Tuning a minibinder against a cyanobacterial HTH crp-type domain-containing protein

The target was an HTH crp-type domain-containing protein from Cyanophyceae, possibly just one domain of it.

Target sequence: MIYLETTTSRVYKRREMLPRRDSFIWKIESGVVRSLTWTEDGQVICSGLWANGDVIGSELTNLRPYEMECLTDVQLTDVPRSQWGDYVDEIIRHSQTKEFLLKISHCRAKDDALRQLLGWLTYRFGEDDRHGRLIGLQLTHQELADLIGSTRVTVTRIINDLEKVGFISRKGRKLLFLAESADQWHYEI

Starting minibinder: MSAEERLKEALREYLEKGDRASARKVADVVKEYGISEEEFAEAFWRVFREFDPDAEELLRYYFSDAYDYLKDYDVGLDLEKVEEILEREYR

Structure prediction before any mutation:
């Protein structure tokens, strides 16, 4: 539909890449997007996870390469440059999220990095459950590894260790922070 | 090369790379040869044991990641049934 290309709202399917667009950014109305870059040797780096209320777009970064992949079906609203002043808080939060992820990806102890990431995922995507807090976003262990600069094998072993000691458990295919563990995790710290 | 050998080759690549492209190759083999749930579960388990022989307890996580990719490709498998077979017969 040609005339729909001029609307302020767009829908993308899970696993689609968002196009580059000059002179505007997007507000995410629903769904989850990850931003990606990679090294010359092909190591994937996830530079952010973005969801309802966040702003994204190629105007917010100078990374090259830079891609935005939908992890779910996604609805976006166009935000032209003339309106960016109305989104200063969202733009600041975008920068803060990137700083957090940069910091944890440089932890040498990847078990510590993953614990911090899981705490942040619980804060950002957590849903109440009678046994703790359910992380409402399902990420593969490879996607977790891309966020903390690790490998899928390492992430899988750490997740299994955390489950063995009762720090997390599984509910379906999602991770549940058990109630005692949630009291020990403070993303804001 | 038999259907089983083609499936195991694709699964070895998938377990090594862990990415969408390698999962797509697994899906293509499943569709091409009409791989059954039982055949898939056995091949997955055997290739997993080659990949990480000391960590049978991690099978569920490796299959969960594969499940997430494969569900998008309409492979003609009941992936819930594959998971049940792995949990019941190949723990």
């Amino acid at each position: 539909m040609i005339y729909l290309e001029t609307t302020t709202s767009r829908v993308y399917k899970r696993r689609e890449m968002l196009p580059r667009r000059d002179s505007f950014i997007w507000k995410i109305e629903s769904g989850v997007v990850r931003s990606l870059t990679w090294t010359e040797d092909g190591q994937v780096i996830c530079s952010g996870l973005w969801a309802n209320g966040d702003v994204i777009g190629s105007e917010l970064t100078n990374l090259r390469p830079y891609e935005m992949e939908c992890l779910t079906d996604v609805q976006l609203t166009d935000v032209p440059r003339s309106q960016w002043g109305d989104y200063v808080d969202e733009i600041i939060r975008h920068s803060q999220t990137k700083e957090f992820l940069l910091k944890i990806s440089h932890c040498r102890a990847k078990d510590d990095a993953l614990r911090q990431l899981l705490g942040w995922l619980t804060y950002r995507f957590g849903e109440d459950d009678r046994h703790g807090r359910l992380i409402g976003l399902q990420l593969t262990h490879q996607e977790l590894a891309d966020l903390i600069g690790s490998t899928r094998v390492t992430v899988t072993r750490i997740i299994n260790d955390l489950e063995k000691v009762g720090f997390i458990s599984r509910k379906g295919r999602k991770l549940l922070f058990l109630a005692e563990s949630a009291d020990q995790w403070h993303y804001e710290i | 090369m038999s259907a089983e050998e083609r499936l195991k080759e694709a699964l070895r690549e998938y377990l090594e790379k862990g990415d969408r492209a390698s999962a797509r190759k697994v899906a293509d083999v499943v569709k091409e040869y009409g791989i059954s749930e039982e055949e898939f579960a056995e091949a997955f388990w055997r290739v997993f044991r080659e990949f990480d022989p000391d960590a049978e307890e991690l099978l569920r996580y490796y299959f969960s990641d594969a499940y997430d990719y494969l569900k998008d490709y309409d492979v003609g498998l009941d992936l819930e049934k594959v998971e049940e077979i792995l949990e019941r017969e190949y723990r």

All structures and outcomes here were computed rather than measured, and may not reflect real binding.

The first variant was Leu15Ala/Ala66Gln/Lys81Glu. The binder's Leu15 had a backbone hydrogen bond with the target's Arg152, while Ala66 and Lys81 had no steady contact. The combination was predicted to be severely detrimental to binding. The model could no longer place the binder with confidence, and no single substitution could be blamed.

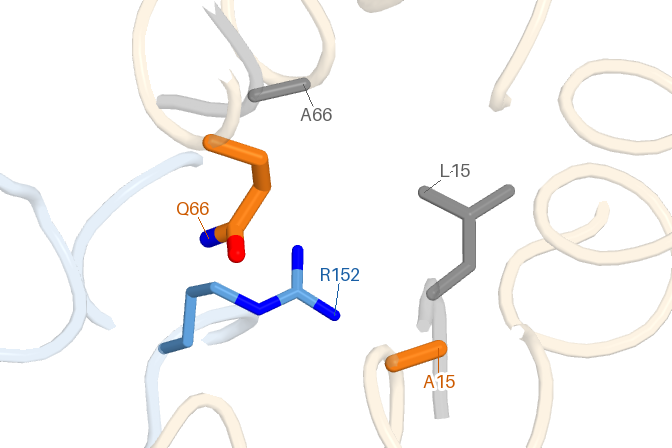
Leu15Ala and Ala66Gln with the target's Arg152, showing old side chains in gray, new ones in orange and target residues in blue. Each close-up shows one of several predicted models, with close polar atoms joined by dashes; only those that persist from model to model count as bonds in the text.

Leu58Phe changed a leucine in the binder's fourth helix that rested against the target's Thr156 and Asn160. Predicted binding strength seemed lower than for the starting design. The phenylalanine kept those partners and reached Arg157, and the binder's Tyr61 gained a hydrogen bond to Asn160. The ring may have fitted the space less comfortably despite touching more of the target.

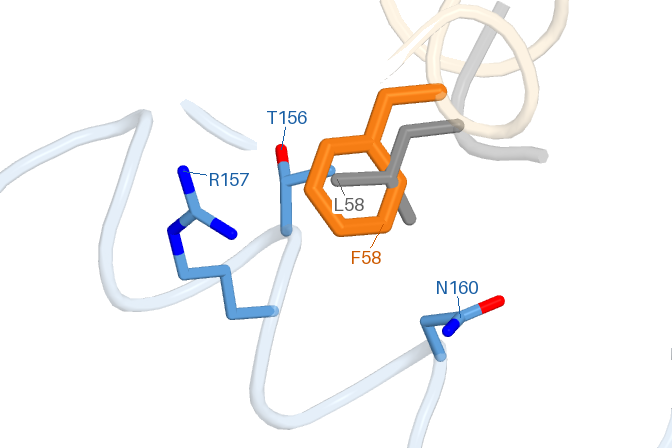
Leu58Phe beside the target's Thr156, Arg157 and Asn160.

Arg60Met replaced an arginine that hydrogen-bonded to the target's Asn160 and formed a salt bridge with Glu163, but also lay near the positive Arg170. It seemed to leave predicted affinity where it was. Methionine made no steady contact, so perhaps the lost attraction and the relieved repulsion cancelled out. The starting design remained the current lead.

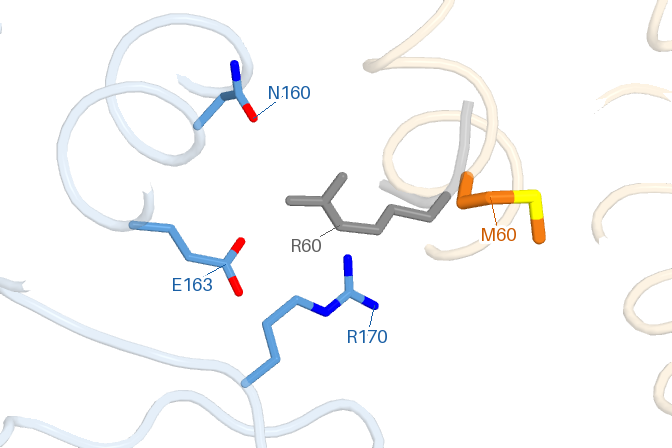
Arg60Met beside the target's Asn160, Glu163 and Arg170.

Asp68Thr, also in the fourth helix, removed an aspartate that formed salt bridges with the target's Arg14 and Arg15 and touched Thr140. The model found it beneficial for binding, and it became the current lead. Threonine stayed against Thr140 and hydrogen-bonded to Gln138, while the binder's Tyr69 traded its Arg15 contact for a hydrogen bond to Thr140. A small, neutral hydroxyl side chain apparently suited this polar loop better than a charge, which is costly to strip of water.

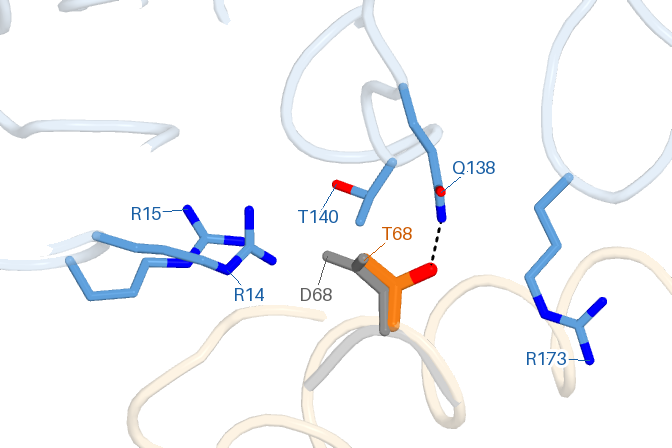
Asp68Thr among the target's Arg14, Arg15, Gln138, Thr140 and Arg173.

Glu80Gly altered a residue in the fifth helix that only grazed the target's Arg173. Computed binding strength seemed level with the current lead, and the substitution was not kept. Glycine had no steady contact, suggesting that the glutamate had contributed little.

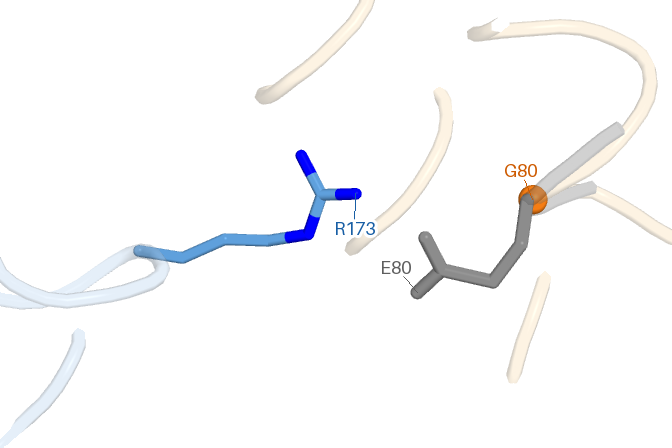
Glu80Gly near the target's Arg173.

Thr68His revisited the threonine that bonded to the target's Gln138 and leaned on Thr140. It appeared to leave predicted affinity lower. Histidine touched both residues but hydrogen-bonded to Arg14 instead, and the binder's Glu80 gained a salt bridge with Arg173. Like aspartate, it lacked the Gln138 hydrogen bond, which may have been threonine's advantage.

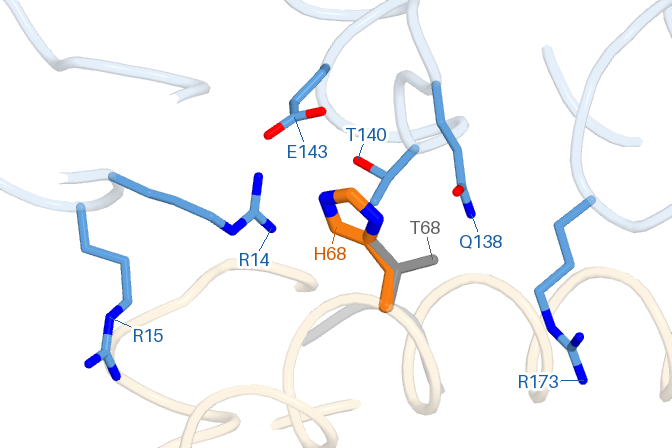
Thr68His among the target's Arg14, Arg15, Gln138, Thr140, Glu143 and Arg173.

Phe51Trp enlarged a ring in the third helix that lay against the target's Val153. This was predicted to benefit binding, and it joined Asp68Thr in the current lead. Tryptophan kept the Val153 contact. Elsewhere, the binder's Tyr61 gained a hydrogen bond to Asn160 and its Asp52 lost a salt bridge with Arg157. The broader ring plausibly covered the hydrophobic valine more fully.

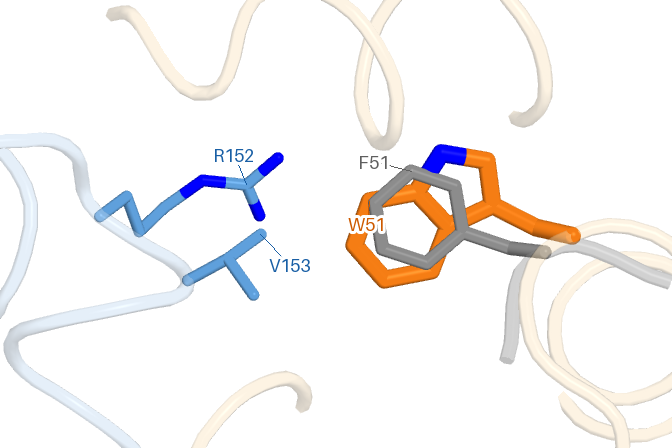
Phe51Trp beside the target's Arg152 and Val153.

Next came Arg20Phe/Tyr61Trp/Glu80Asp. Arg20, in the second helix, sat against the target's like-charged Arg15. Tyr61 touched His141, Thr156, Ile159, Asn160 and Arg170 and hydrogen-bonded to Asn160 and Glu163, while Glu80 had no steady partner in this design. Modelled binding strength seemed higher than for the current lead, and all three were carried forward.

Phe20 lay against Arg15 without the repulsion, and Asp80 just brushed Arg173. Trp61 gave up the Glu163 hydrogen bond but kept tyrosine's neighbors and extended to Leu175. The binder's Tyr69 also regained Arg15, and its Glu83 gained a salt bridge with Arg170. Charge relief and fuller hydrophobic packing were both plausible causes, but neither was tested alone.

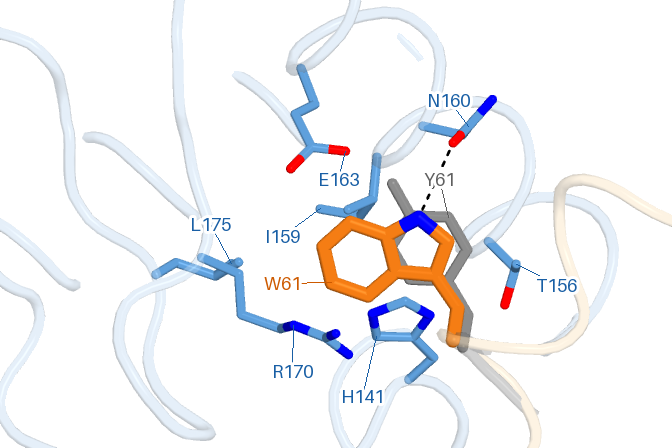
Tyr61Trp among the target's His141, Thr156, Ile159, Asn160, Glu163, Arg170 and Leu175.

Glu83Asp shortened an acid in the fifth helix that bridged the target's Arg170 and Arg173. It seemed to lower predicted affinity. Aspartate held only Arg173, so glutamate's extra carbon probably supplied the reach needed for Arg170.

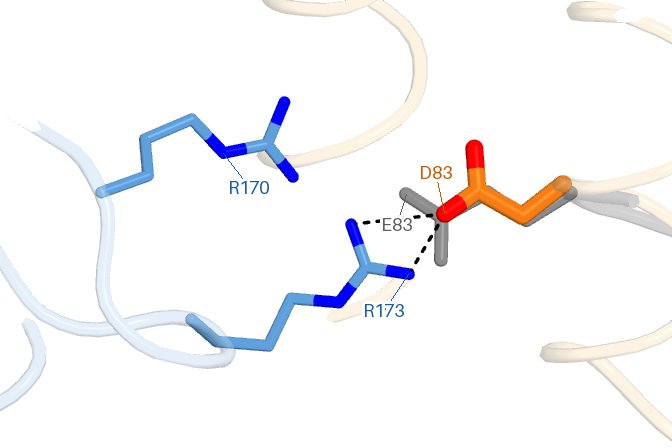
Glu83Asp beside the target's Arg170 and Arg173.

Tyr67Met swapped out a fourth-helix ring that rested on the target's Arg173. For predicted binding it was neutral, and tyrosine stayed. Methionine still met Arg173, but the helix's other contacts shifted. The binder's Leu58 and Trp61 lost Thr156 and its Tyr62 lost Arg152, while Leu58 gained Arg157 and Trp61 hydrogen-bonded to Glu163. These gains and losses may have balanced.

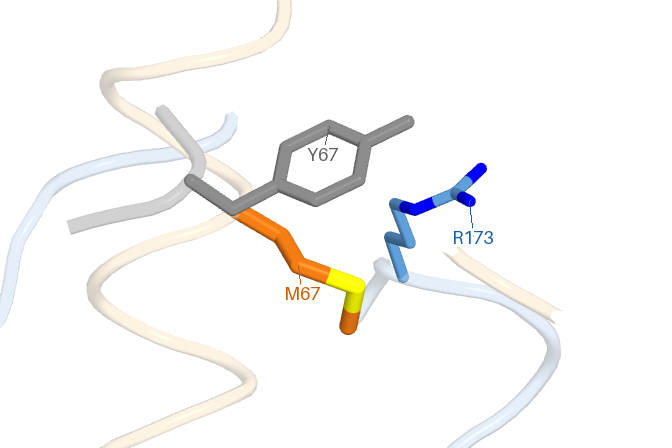
Tyr67Met beside the target's Arg173.

Leu58Ser put a small polar residue in place of the leucine lying against the target's Thr156 and Asn160. Expected binding strength fell below that of the current lead. Serine hydrogen-bonded to Asn160, but the binder's Glu57 and Arg60 lost their own bonds to it, and Trp51 left Val153. New backbone hydrogen bonds, from the binder's Tyr14 to Arg152 and its Thr68 to Arg14, apparently did not make up for the missing hydrophobic bulk.

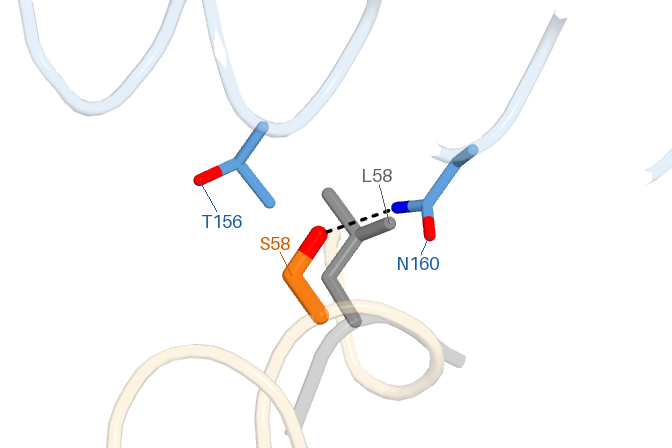
Leu58Ser beside the target's Thr156 and Asn160.

Lys71Glu reversed the charge of a fourth-helix residue that only skimmed the target's Gln138. It appeared to leave computed affinity higher, and the variant became the current lead. Glutamate made no steady contact, so the cause may have been longer-range electrostatics: the lysine had been close to the target's positive Arg14 in the starting design.

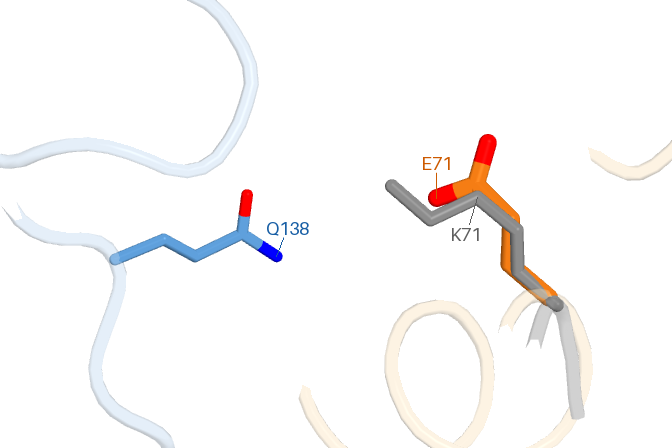
Lys71Glu near the target's Gln138.

Tyr67Phe removed just the hydroxyl from the ring resting on the target's Arg173. The model judged it strongly detrimental to binding. Phenylalanine still touched Arg173, the binder's Trp61 hydrogen-bonded to Glu163, and its Thr68 pressed against Gln138. Leu58 and Trp61 again lost Thr156, and Tyr62 lost Arg152. Methionine also lacked a hydroxyl and caused those losses without a predicted penalty, so the contacts did not explain this large drop.

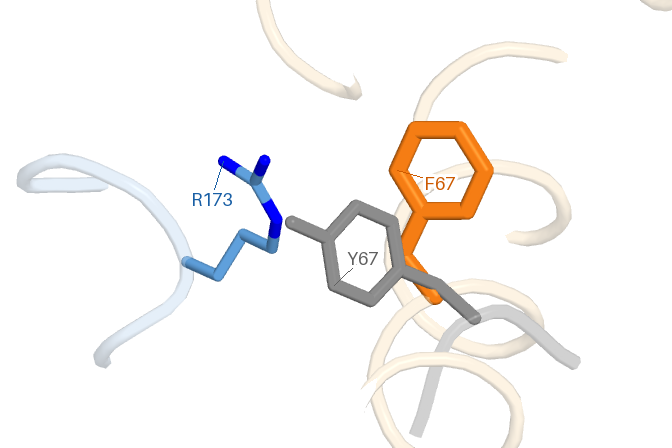
Tyr67Phe beside the target's Arg173.

Leu58Val offered the target's Thr156 and Asn160 a shorter, branched side chain in place of leucine. Predicted binding strength seemed lower than for the current lead. Valine touched the same residues, but perhaps less snugly, and it is less favorable in helices. Together with phenylalanine and serine, this suggested a site matched to leucine's size and shape.

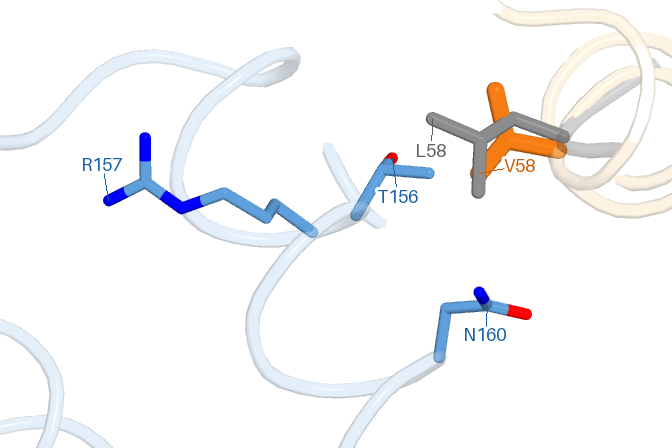
Leu58Val beside the target's Thr156, Arg157 and Asn160.

In Phe20Ala/Tyr62Phe/Lys81Ala, the binder's Phe20 had lain against the target's Arg15, Tyr62 had touched Arg152 and Thr156, and Lys81 had no steady contact. The set seemed to leave predicted affinity far lower. No reliable bound arrangement emerged. Losing the ring at 20 or the hydroxyl at 62 could have mattered, but the substitutions could not be separated.

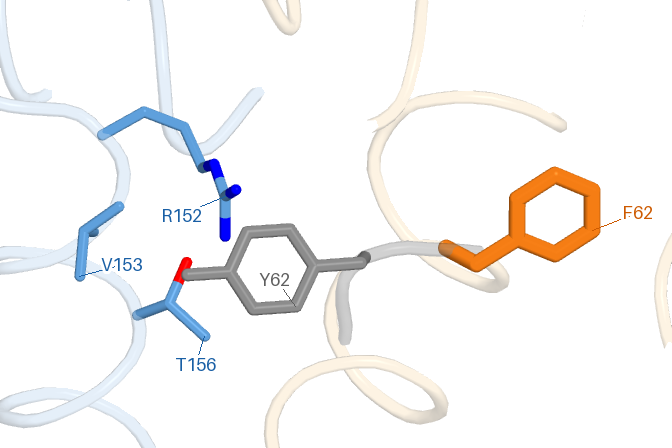
Tyr62Phe beside the target's Arg152, Val153 and Thr156.

Gly18Arg placed a long, positive side chain in a binder loop where glycine only lightly touched the target's Gln142 and Arg152. It was predicted to be highly detrimental to binding. The model could not dock the binder confidently. Arginine may have crowded or repelled Arg152, or the loop may have needed a backbone shape that glycine adopts most easily.

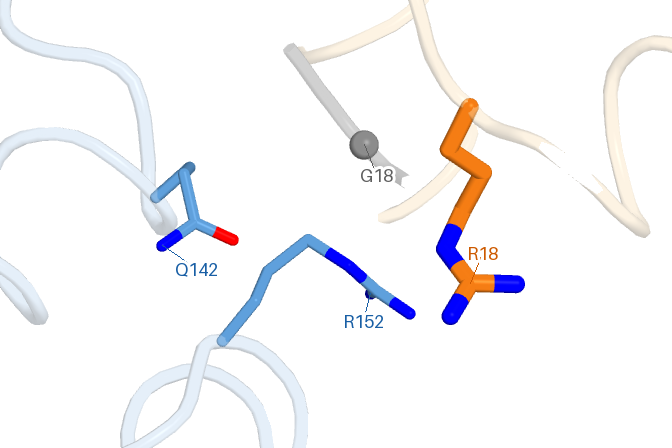
Gly18Arg near the target's Gln142 and Arg152.

The best design overall was the Lys71Glu variant, carrying Arg20Phe/Phe51Trp/Tyr61Trp/Asp68Thr/Lys71Glu/Glu80Asp. It was predicted to bind far better than the starting design, with a confidently modelled interface.

Final sequence: MSAEERLKEALREYLEKGDFASARKVADVVKEYGISEEEFAEAFWRVFREWDPDAEELLRWYFSDAYTYLEDYDVGLDLDKVEEILEREYR

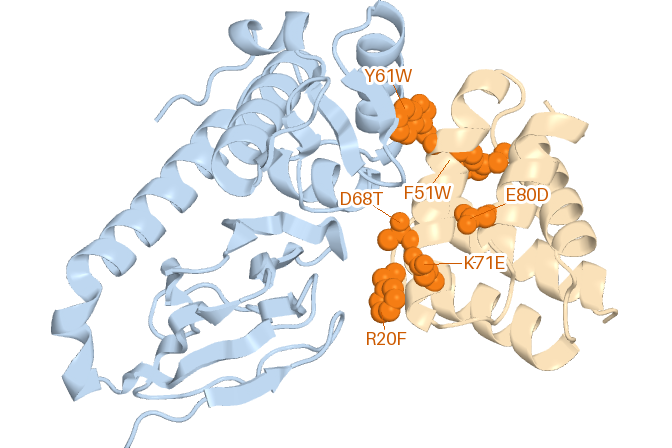
The whole final complex, with the target in pale blue, the binder in pale orange and side chains that differ from the start as orange spheres.

For this target, the predictions favored an interface carried by the binder's fourth helix, with hydrophobic residues facing the target helix that bears Thr156, Ile159 and Asn160. They preferred leucine at binder position 58 and tryptophan at 51, over the target's Val153. Trp61 reached toward Leu175 and Phe20 covered Arg15, though these were only assessed as part of a group. Position 68 did best with a small hydrogen-bonding threonine, and position 67 accepted tyrosine or methionine. The binder's Tyr62 and Asp65 also stayed in contact, but were never tested individually.

Around that core, the predictions favored acids near the target's arginines: a full-length glutamate at 83 for Arg170 and Arg173, and glutamate rather than lysine at 71, with Asp72 still pairing with Arg14 and Arg15. Positions 60 and 80 appeared more forgiving. The model argued against arginine in place of Gly18, phenylalanine at 67, aspartate or histidine at 68, a shorter acid at 83, and swapping Leu58 for a larger or smaller side chain.